The surface that the binder covered on pseudoazurin, a bacterial copper protein that carries electrons, was made mostly of loops, with a short stretch of helix. It presented methionine, phenylalanine, proline and histidine side chains, interspersed with lysines and small polar groups. All structures and binding effects described here were predicted by computation, and none was measured.

Target sequence: MLSKLIMASMATLLLGTLAQAENFDVKMLNKGAEGAMVFEPAFVSAAVGDTVTFLATDKGHNVEAIKDMLPAGVEVFKSDFGKDYVLTITTEGLYGVKCTPHFTMGMVALIQAGAPVNLDAVAAVTLKGKAKTRFEPLVAQVVQ

Starting binder, a helical miniprotein of 66 residues: MSEENVDKLLEIYNREYPRLFDRAEKRGLTGMDAIIDAMAKAKERTLDAYEEASDEEVEAFLDLLQ

Predicted starting complex, target first:
Amino acid sequence: MLSKLIMASMATLLLGTLAQAENFDVKMLNKGAEGAMVFEPAFVSAAVGDTVTFLATDKGHNVEAIKDMLPAGVEVFKSDFGKDYVLTITTEGLYGVKCTPHFTMGMVALIQAGAPVNLDAVAAVTLKGKAKTRFEPLVAQVVQ
Amino acid sequence: MSEENVDKLLEIYNREYPRLFDRAEKRGLTGMDAIIDAMAKAKERTLDAYEEASDEEVEAFLDLLQ
């Protein structure tokens, strides 16, 4: 009787530790909490196997990889304007993204998937205008 | 080349663009058409508003907008 209860408890704990893929929605907005031309949220903590869906809530936006802000081996991407885009997280590290025409206005986001293996490369990228001002707080949220 | 002049051009452009984009959408332009209209007008207003920049500084500013 006592041994059966112990086995059931251990099986329950094992099932509770299984990771499942998640999806994170990011809105593309003409205006948000930080001002004009924003991704919301601008910082996403994800894991390998998750998805991030960029929602065309407002139609004048896309999502593009910022040069040198992807983990090694991840292909660059640039989505069509006014359409939702699903990013599948295949690789551990940091993913820096922009809206193509709104980059200098600070339409930027940062995804952390697990260990930030490319943090030095991300931090070394020179940014201009509000891209610099809005991206610095995102880098500060990175967990090492 | 002066980074201060390039930064000033960018500051003006980033201030003008959102208003011009909102106006383009209110006129019925959508997506890429609204972006193209707003970019063209914001560039014009920026260069009209700040004539101190050299041709090289203007070119550097325009390169940031690609």
């Amino acid at each position: 009787m006592l041994s059966k209860l112990i086995m059931a408890s251990m099986a329950t704990l094992l099932l509770g530790t299984l990771a499942q893929a998640e999806n994170f929605d990011v809105k593309m907005l003409n205006k948000g909490a930080e001002g004009a031309m924003v991704f919301e949220p601008a910082f996403v903590s994800a894991a390998v196997g998750d998805t991030v869906t960029f929602l065309a809530t407002d139609k004048g936006h896309n999502v593009e990889a910022i040069k040198d802000m992807l983990p090694a081996g991840v292909e660059v991407f640039k989505s069509d304007f006014g359409k939702d885009y699903v990013l599948t997280i295949t690789t551990e590290g940091l993913y820096g993204v922009k809206c193509t025409p709104h980059f200098t206005m600070g339409m930027v986001a940062l995804i952390q998937a697990g260990a930030p293996v490319n943090l030095d490369a991300v931090a070394a990228v020179t940014l201009k205008g509000k891209a610099k001002t809005r991206f610095e707080p995102l880098v500060a949220q990175v967990v090492q | 080349m002066s980074e201060e002049n390039v930064d000033k051009l960018l500051e003006i452009y980033n201030r003008e663009y959102p208003r011009l984009f909102d106006r383009a959408e209110k006129r019925g332009l959508t997506g890429m058409d609204a972006i193209i209209d707003a970019m063209a007008k914001a560039k014009e207003r920026t260069l009209d508003a700040y004539e101190e920049a050299s041709d090289e500084e203007v070119e550097a500013f325009l390169d940031l907008l690609q």

The binder's first helix supplied most of the starting interface, through L10, N14, Y17, P18, F21 and E25. On its second helix, M32 and I35 met the target's F81, and on its third, L64 lay against the target's K128. This sequence was the first running best, and each design was made from the running best and compared with it.

## Design 1: E25→L and I35→W

As far as predicted binding went, E25→L with I35→W was detrimental. The binder's E25 had hydrogen-bonded to target N30, while I35 had rested against target F81 and P101. The variant could not be placed reliably, so its contacts were unknown. Leucine cannot make that hydrogen bond, and tryptophan may have been too bulky, but the two effects were not separated. Neither swap was kept.

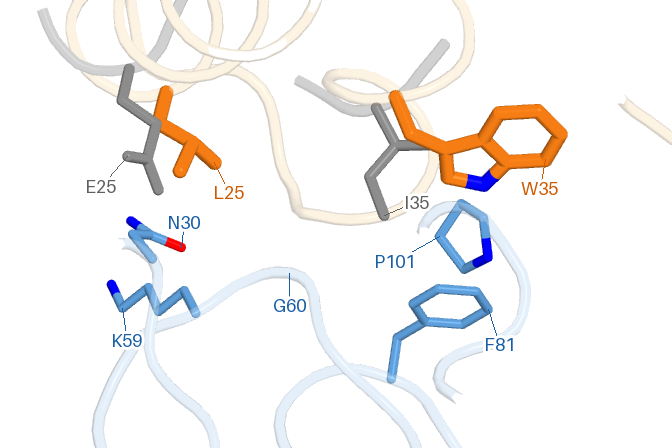
I35→W and E25→L near target N30, G60, F81 and P101, with old side chains gray, new ones orange and target residues blue. Each close-up shows one of several predicted models, with close polar atoms joined by dashes; a bond that most other predictions lack is treated as absent in the text.

## Design 2: F21→L and M32→L

I judged F21→L with M32→L a heavy loser for predicted binding. The binder's F21 had touched target M37, and M32 had touched target F81; afterwards no dependable complex emerged. Both swaps preserved nonpolar character, suggesting that shape mattered at one or both sites. The pair was discarded.

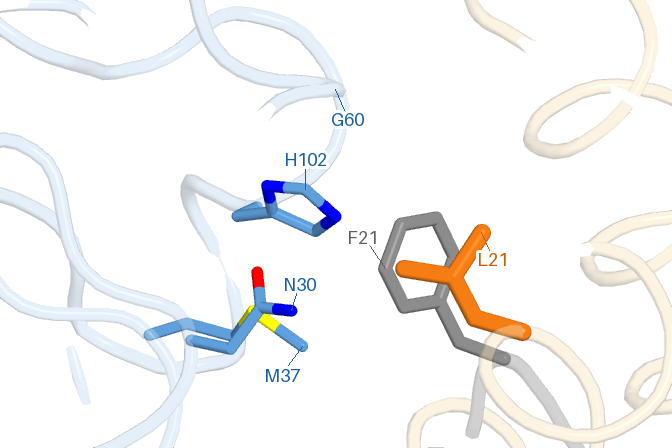
F21→L beside target N30, M37, G60 and H102.

## Design 3: Y17→F and I35→Y

Introducing Y17→F and I35→Y greatly decreased the binder's predicted affinity. Y17 had lain among target M37, H102 and M105, hydrogen-bonding to H102. Phenylalanine lacks the hydroxyl for that bond, and tyrosine at 35 may have crowded target F81 and P101. Either could explain why the variant found no convincing fit, and the starting design remained the running best.

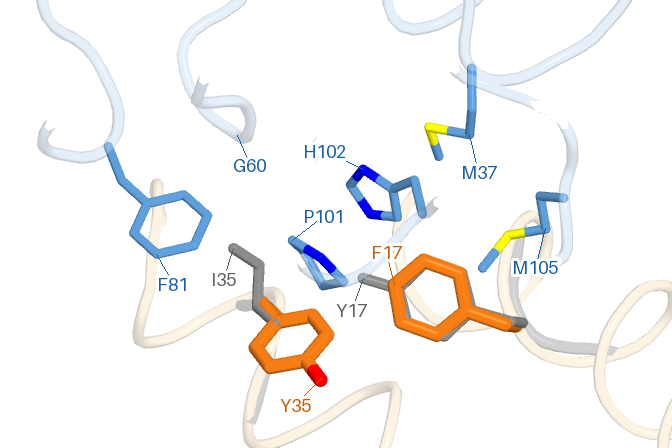
Y17→F and I35→Y laid onto the earlier pose, with target M37, F81, P101, H102 and M105.

## Design 4: L64→V

On the computed evidence, L64→V was a non-event for binding. Valine lay against target K128 just as leucine had. The hydrocarbon stem of a lysine can accommodate various nonpolar partners, which may be why shortening this third-helix side chain mattered so little. The running best retained L64.

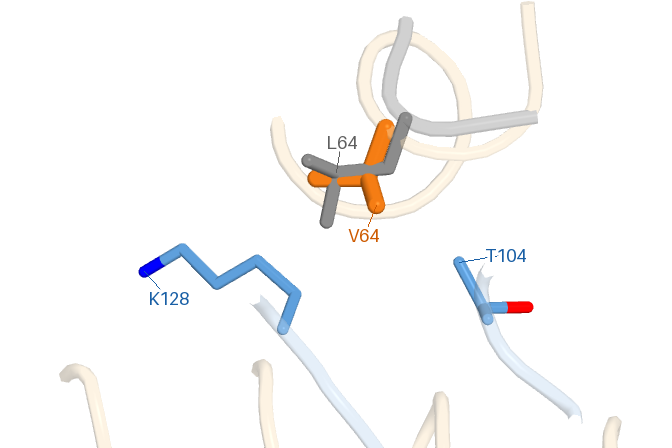
L64→V beside target T104 and K128.

## Design 5: N14→E and S54→D

With N14→E and S54→D made, recognition of the target was predicted to continue about unaltered. The binder's N14 had hydrogen-bonded to both the side chain and backbone of target T104. E14 bonded instead to the backbone of target K130 and stayed against M105, while binder L65 gained contact with T104. Gains and losses may have cancelled. Position 54, in a binder loop, had no lasting target contact before or after. Neither swap was carried forward.

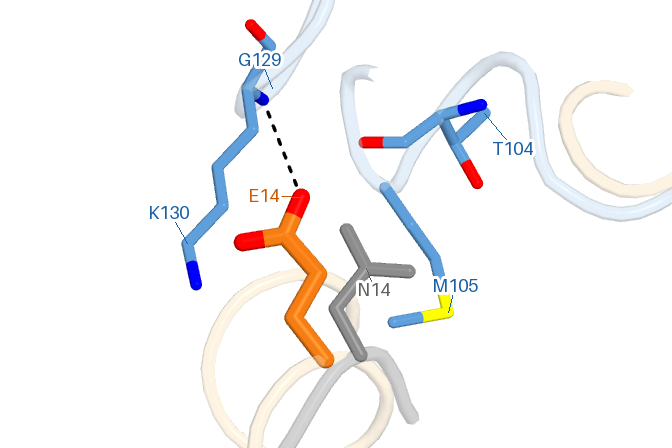
N14→E among target T104, M105, G129 and K130.

## Design 6: M32→L and L64→W

The predicted change in binding for M32→L with L64→W was an increase. L32 preserved the contact with target F81, while W64 kept target K128 and also reached T126. A broad indole ring is well suited to covering a loop and a lysine stem, making tryptophan a plausible contributor, although neither swap was tested alone. Both entered the new running best.

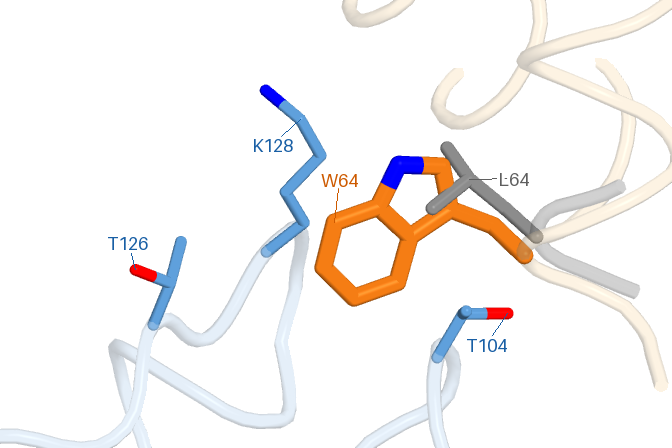
L64→W beside target T104, T126 and K128.

## Design 7: N14→H and P18→E

For modelled binding to the target, N14→H with P18→E was beneficial. H14 retained a hydrogen bond to target T104 and contact with T104 and M105, but lost the backbone bond. E18 stayed against target M105 while giving up A36, and binder Y17 lost touch with target M37. These contacts did not explain the gain. Removing a proline may have steadied the first helix, though that was not isolated. Both swaps were carried forward.

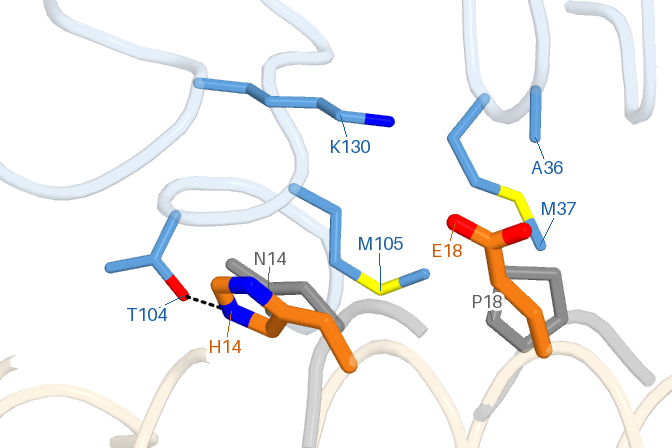
N14→H and P18→E with target A36, M37, T104, M105 and K130.

## Design 8: Y17→M and E18→L

I counted Y17→M with E18→L a loser for predicted binding, by a wide margin. Y17 had hydrogen-bonded to target H102, and both binder residues had touched target M105. The variant's position was uncertain. Methionine offers neither a ring nor a hydroxyl, a plausible cost, but losing the glutamate could also have contributed. The running best stood.

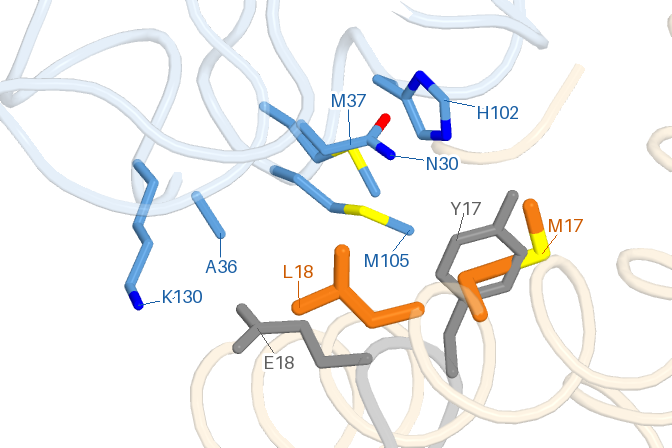
Y17→M and E18→L near target M37, H102, M105 and K130.

## Design 9: L65→K

Putting L65→K into the binder sharply lowered its computed affinity. L65, near the end of the third helix, had only grazed target T104, yet the variant yielded no trustworthy complex. So faint a contact did not account for the loss. One possibility was that a positive charge was unwelcome near the target's lysines. Leucine stayed.

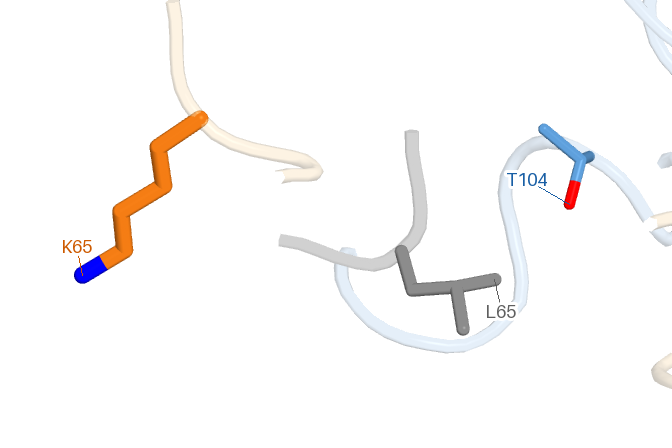
L65→K laid onto the earlier pose, beside target T104.

## Design 10: L10→G and Y17→L

As I read the prediction, L10→G with Y17→L was a large loss for binding. The binder's L10 had spanned target T104 and K128, and Y17 had engaged target H102 and M105. No new contacts could be assigned. Glycine removes the side chain and tends to loosen helices, while leucine cannot replace tyrosine's hydrogen bond, so either might have been responsible. Both were dropped.

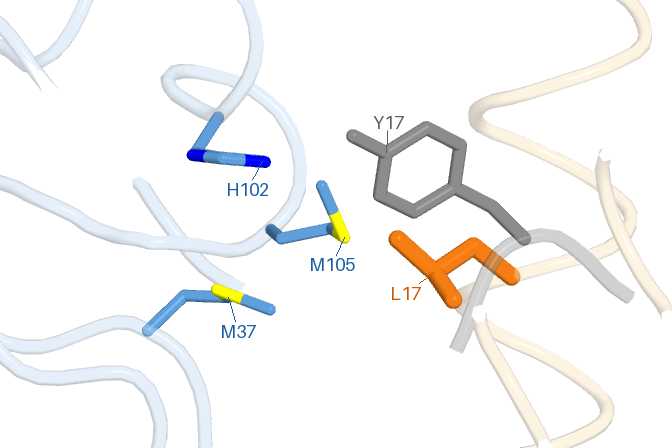
Y17→L among target M37, H102 and M105.

## Design 11: L32→M and L65→P

Once L32→M and L65→P were made, recognition was expected to deteriorate severely. L32 had rested on target F81 and L65 had brushed target T104, but the variant had no well-defined placement. Methionine at 32 had reached F81 in the starting design, so suspicion fell more on proline, which could distort the end of the third helix. The pair was rejected.

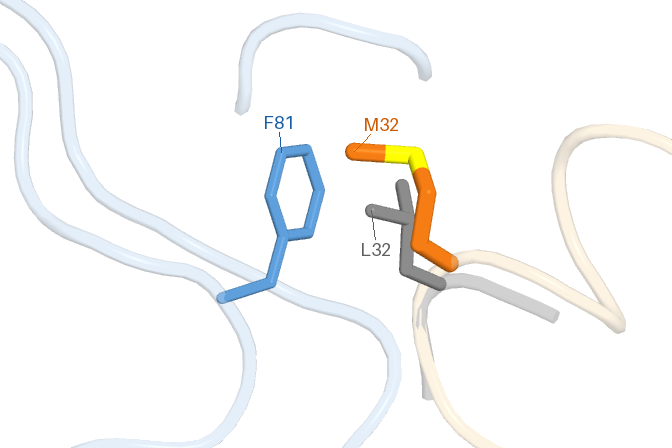
L32→M beside target F81.

## Design 12: Y17→F

The computed change in binding for Y17→F was a steep decrease. The binder's tyrosine had lain against target H102 and M105 and hydrogen-bonded to H102. This swap removed only the hydroxyl, yet the binder could no longer be positioned with confidence. The simplest inference was that the bond to histidine helped anchor the interface in a way the ring alone could not. Y17 was retained.

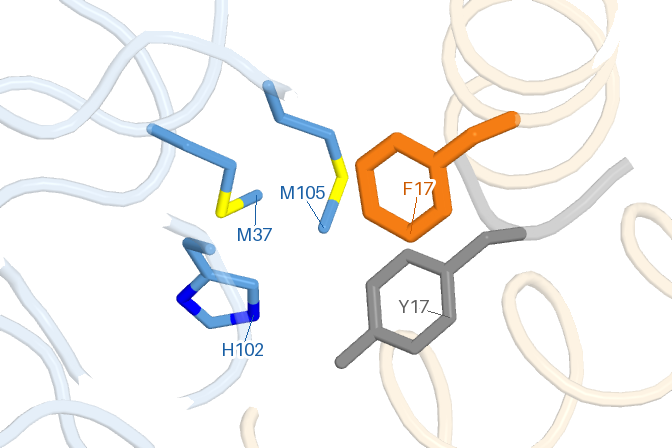
Y17→F among target M37, H102 and M105.

## Design 13: E3→L

Where predicted binding was concerned, E3→L was strongly detrimental. In the running best, E3, near the start of the first helix, formed a salt bridge with target K128. Leucine cannot pair with that charge, and no reliable arrangement was found for the variant. The salt bridge thus appeared important despite lying so near the binder's terminus, and E3 stayed.

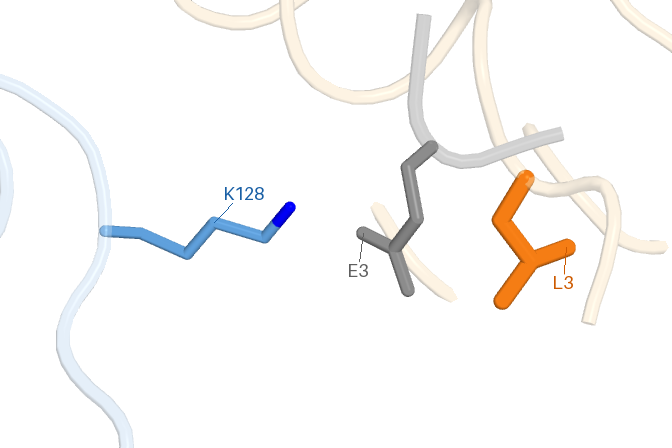
E3→L laid onto the earlier pose, beside target K128.

## Design 14: H14→F and K41→E

I rated H14→F with K41→E a major loser for modelled binding. H14 had hydrogen-bonded to target T104 and touched M105, whereas K41, on the binder's second helix, had no persistent target contact. The variant's binding mode was unresolved. Phenylalanine lacks histidine's hydrogen-bonding nitrogens, a likely cost, although the charge reversal might have acted indirectly. Neither swap was kept.

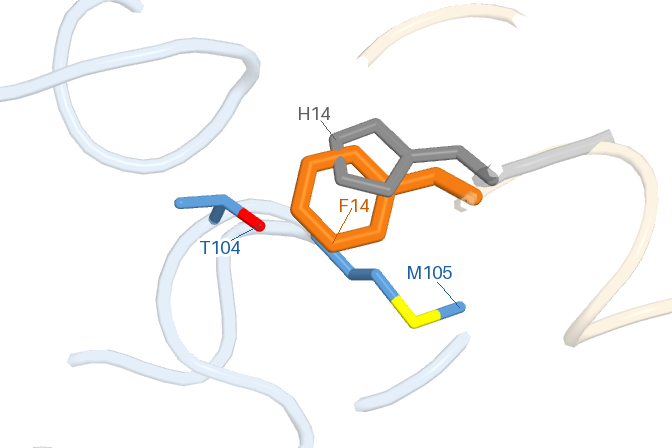
H14→F laid onto the earlier pose, with target T104 and M105.

## Design 15: I35→V

Introducing I35→V increased the binder's predicted affinity. I35 had touched target G60, F81 and P101; valine, one carbon smaller, kept G60 and P101 but let go of F81. Elsewhere, binder F21 gained contact with target N30, binder M39 with target P101, and binder W64 with target F103. The smaller side chain seemingly let the binder settle more fully onto the surface. This design became the running best.

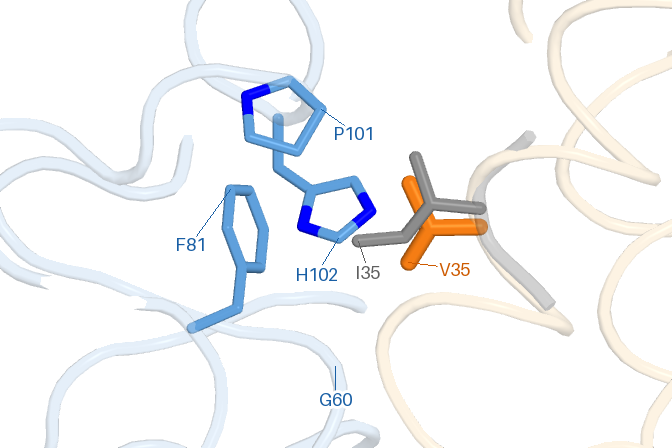
I35→V among target G60, F81, P101 and H102.

## Design 16: L32→Q and V35→L

To my eye, L32→Q with V35→L was a severe loss for predicted binding. L32 had met target F81, and V35 had fitted against target G60 and P101; their replacements could not be located with any certainty. A polar amide may have suited the phenyl ring poorly, and leucine may have added unwanted bulk at 35. The running best was unchanged.

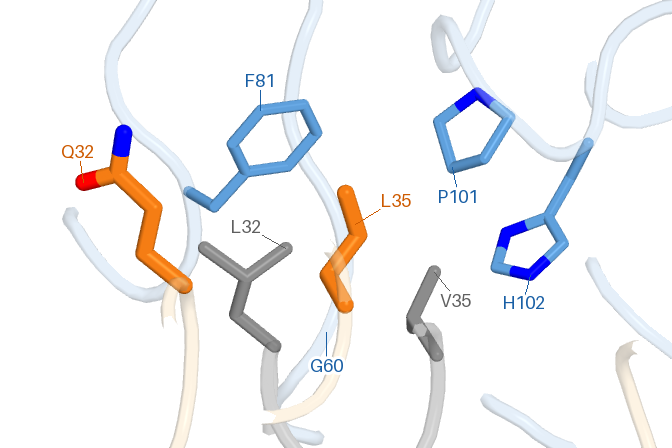
V35→L and L32→Q near target G60, F81, P101 and H102.

## Design 17: F21→L and L32→M

With F21→L and L32→M in place, recognition was predicted to deteriorate greatly. The binder's F21 had covered target N30 and M37, and L32 had touched target F81. No credible complex followed. F21→L had now fared badly with either leucine or methionine at 32, which pointed toward loss of the flat aromatic ring as a cause. Both swaps were set aside.

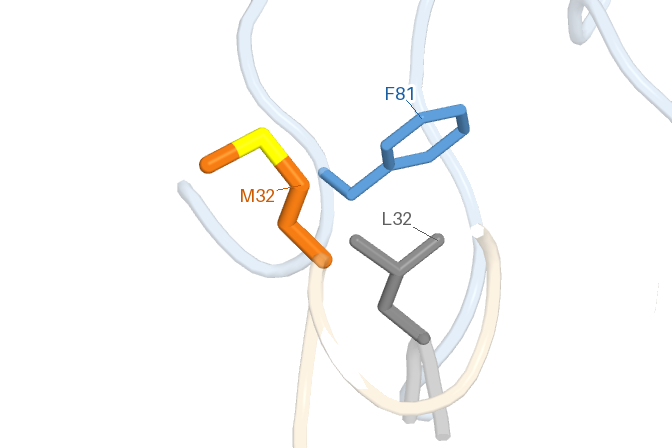
L32→M next to target F81.

## Design 18: H14→F and W64→L

For H14→F with W64→L, the modelled change in binding was a large decrease. W64 had by now spread across target F103, T104, T126, L127 and K128, while H14 hydrogen-bonded to T104. The variant lacked a secure placement. Leucine probably could not cover the same area, and phenylalanine could not make the bond, but their shares in the loss were unknown. Neither was adopted.

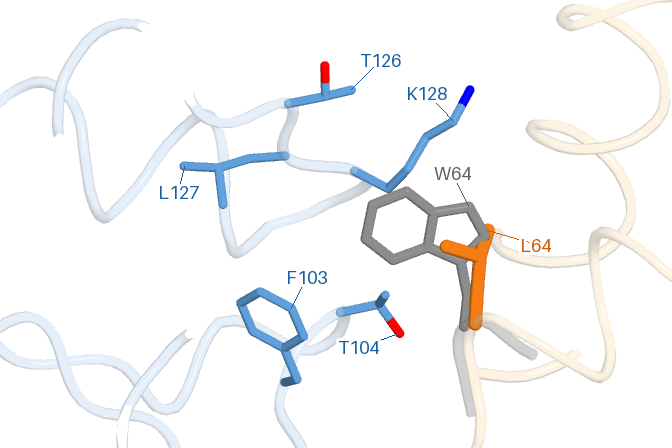
W64→L laid onto the earlier pose, with target F103, T104, T126, L127 and K128.

## Design 19: L10→I and V35→I

In terms of expected binding, L10→I with V35→I was highly detrimental. L10 had lain against target T104 and K128, and V35 against target G60 and P101; the new contacts were indeterminate. Restoring I35 undid an earlier gain, but isoleucine had previously allowed a well-defined complex, so branching close to the backbone at position 10 may have added to the damage. The pair was discarded.

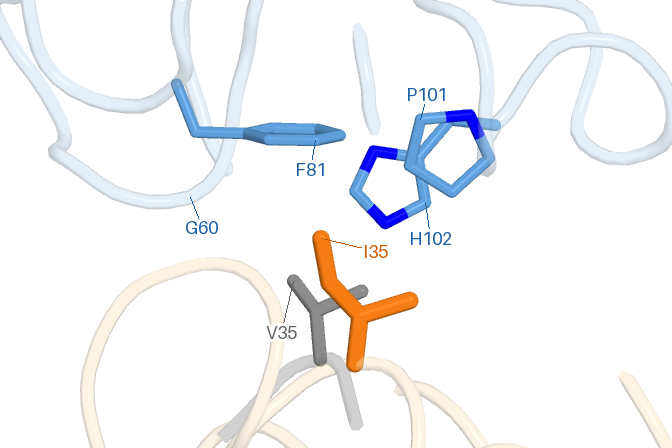
V35→I among target G60, F81, P101 and H102.

## The resulting binder and the target's preferences

The overall best was design 15, which carried N14→H, P18→E, M32→L, I35→V and L64→W. It was predicted to bind far better than the starting design, and its interface was modelled with confidence.

Final sequence: MSEENVDKLLEIYHREYERLFDRAEKRGLTGLDAVIDAMAKAKERTLDAYEEASDEEVEAFLDWLQ

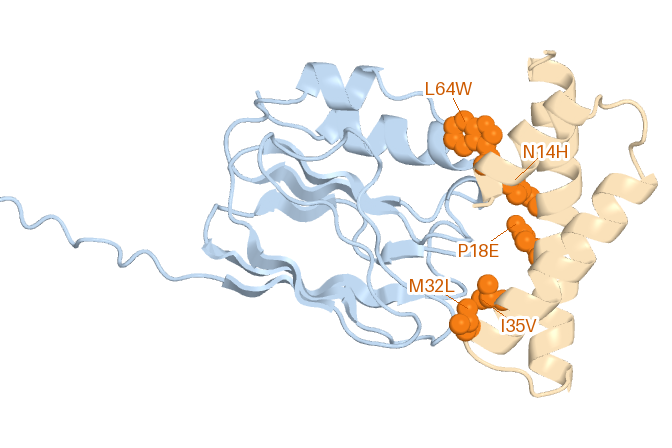
The whole final complex, with the target pale blue, the binder pale orange and side chains that differ from the start as orange spheres.

The predictions favored a first helix that combined close nonpolar contact with specific polar partners. Single swaps supported tyrosine at binder position 17, for its hydrogen bond to target H102, and glutamate at 3, which joined binder D7 in pairing with target K128. Paired swaps suggested, less firmly, leucine at 10, a hydrogen-bonding residue such as histidine at 14 for target T104, an aromatic ring at 21 for target M37, and glutamate at 25 for target N30. Glutamate at 18 touched target M105 and, in the final complex, formed a salt bridge with target K130.

On the other helices, the predictions favored nonpolar side chains sized to their sites: leucine at 32 against target F81, a compact valine at 35 and methionine at 39 against target P101, and a broad tryptophan at 64 over target F103, T104 and the loop from T126 to K128. They disfavored designs that replaced the polar anchors with nonpolar groups, enlarged position 35, or put lysine or proline at 65.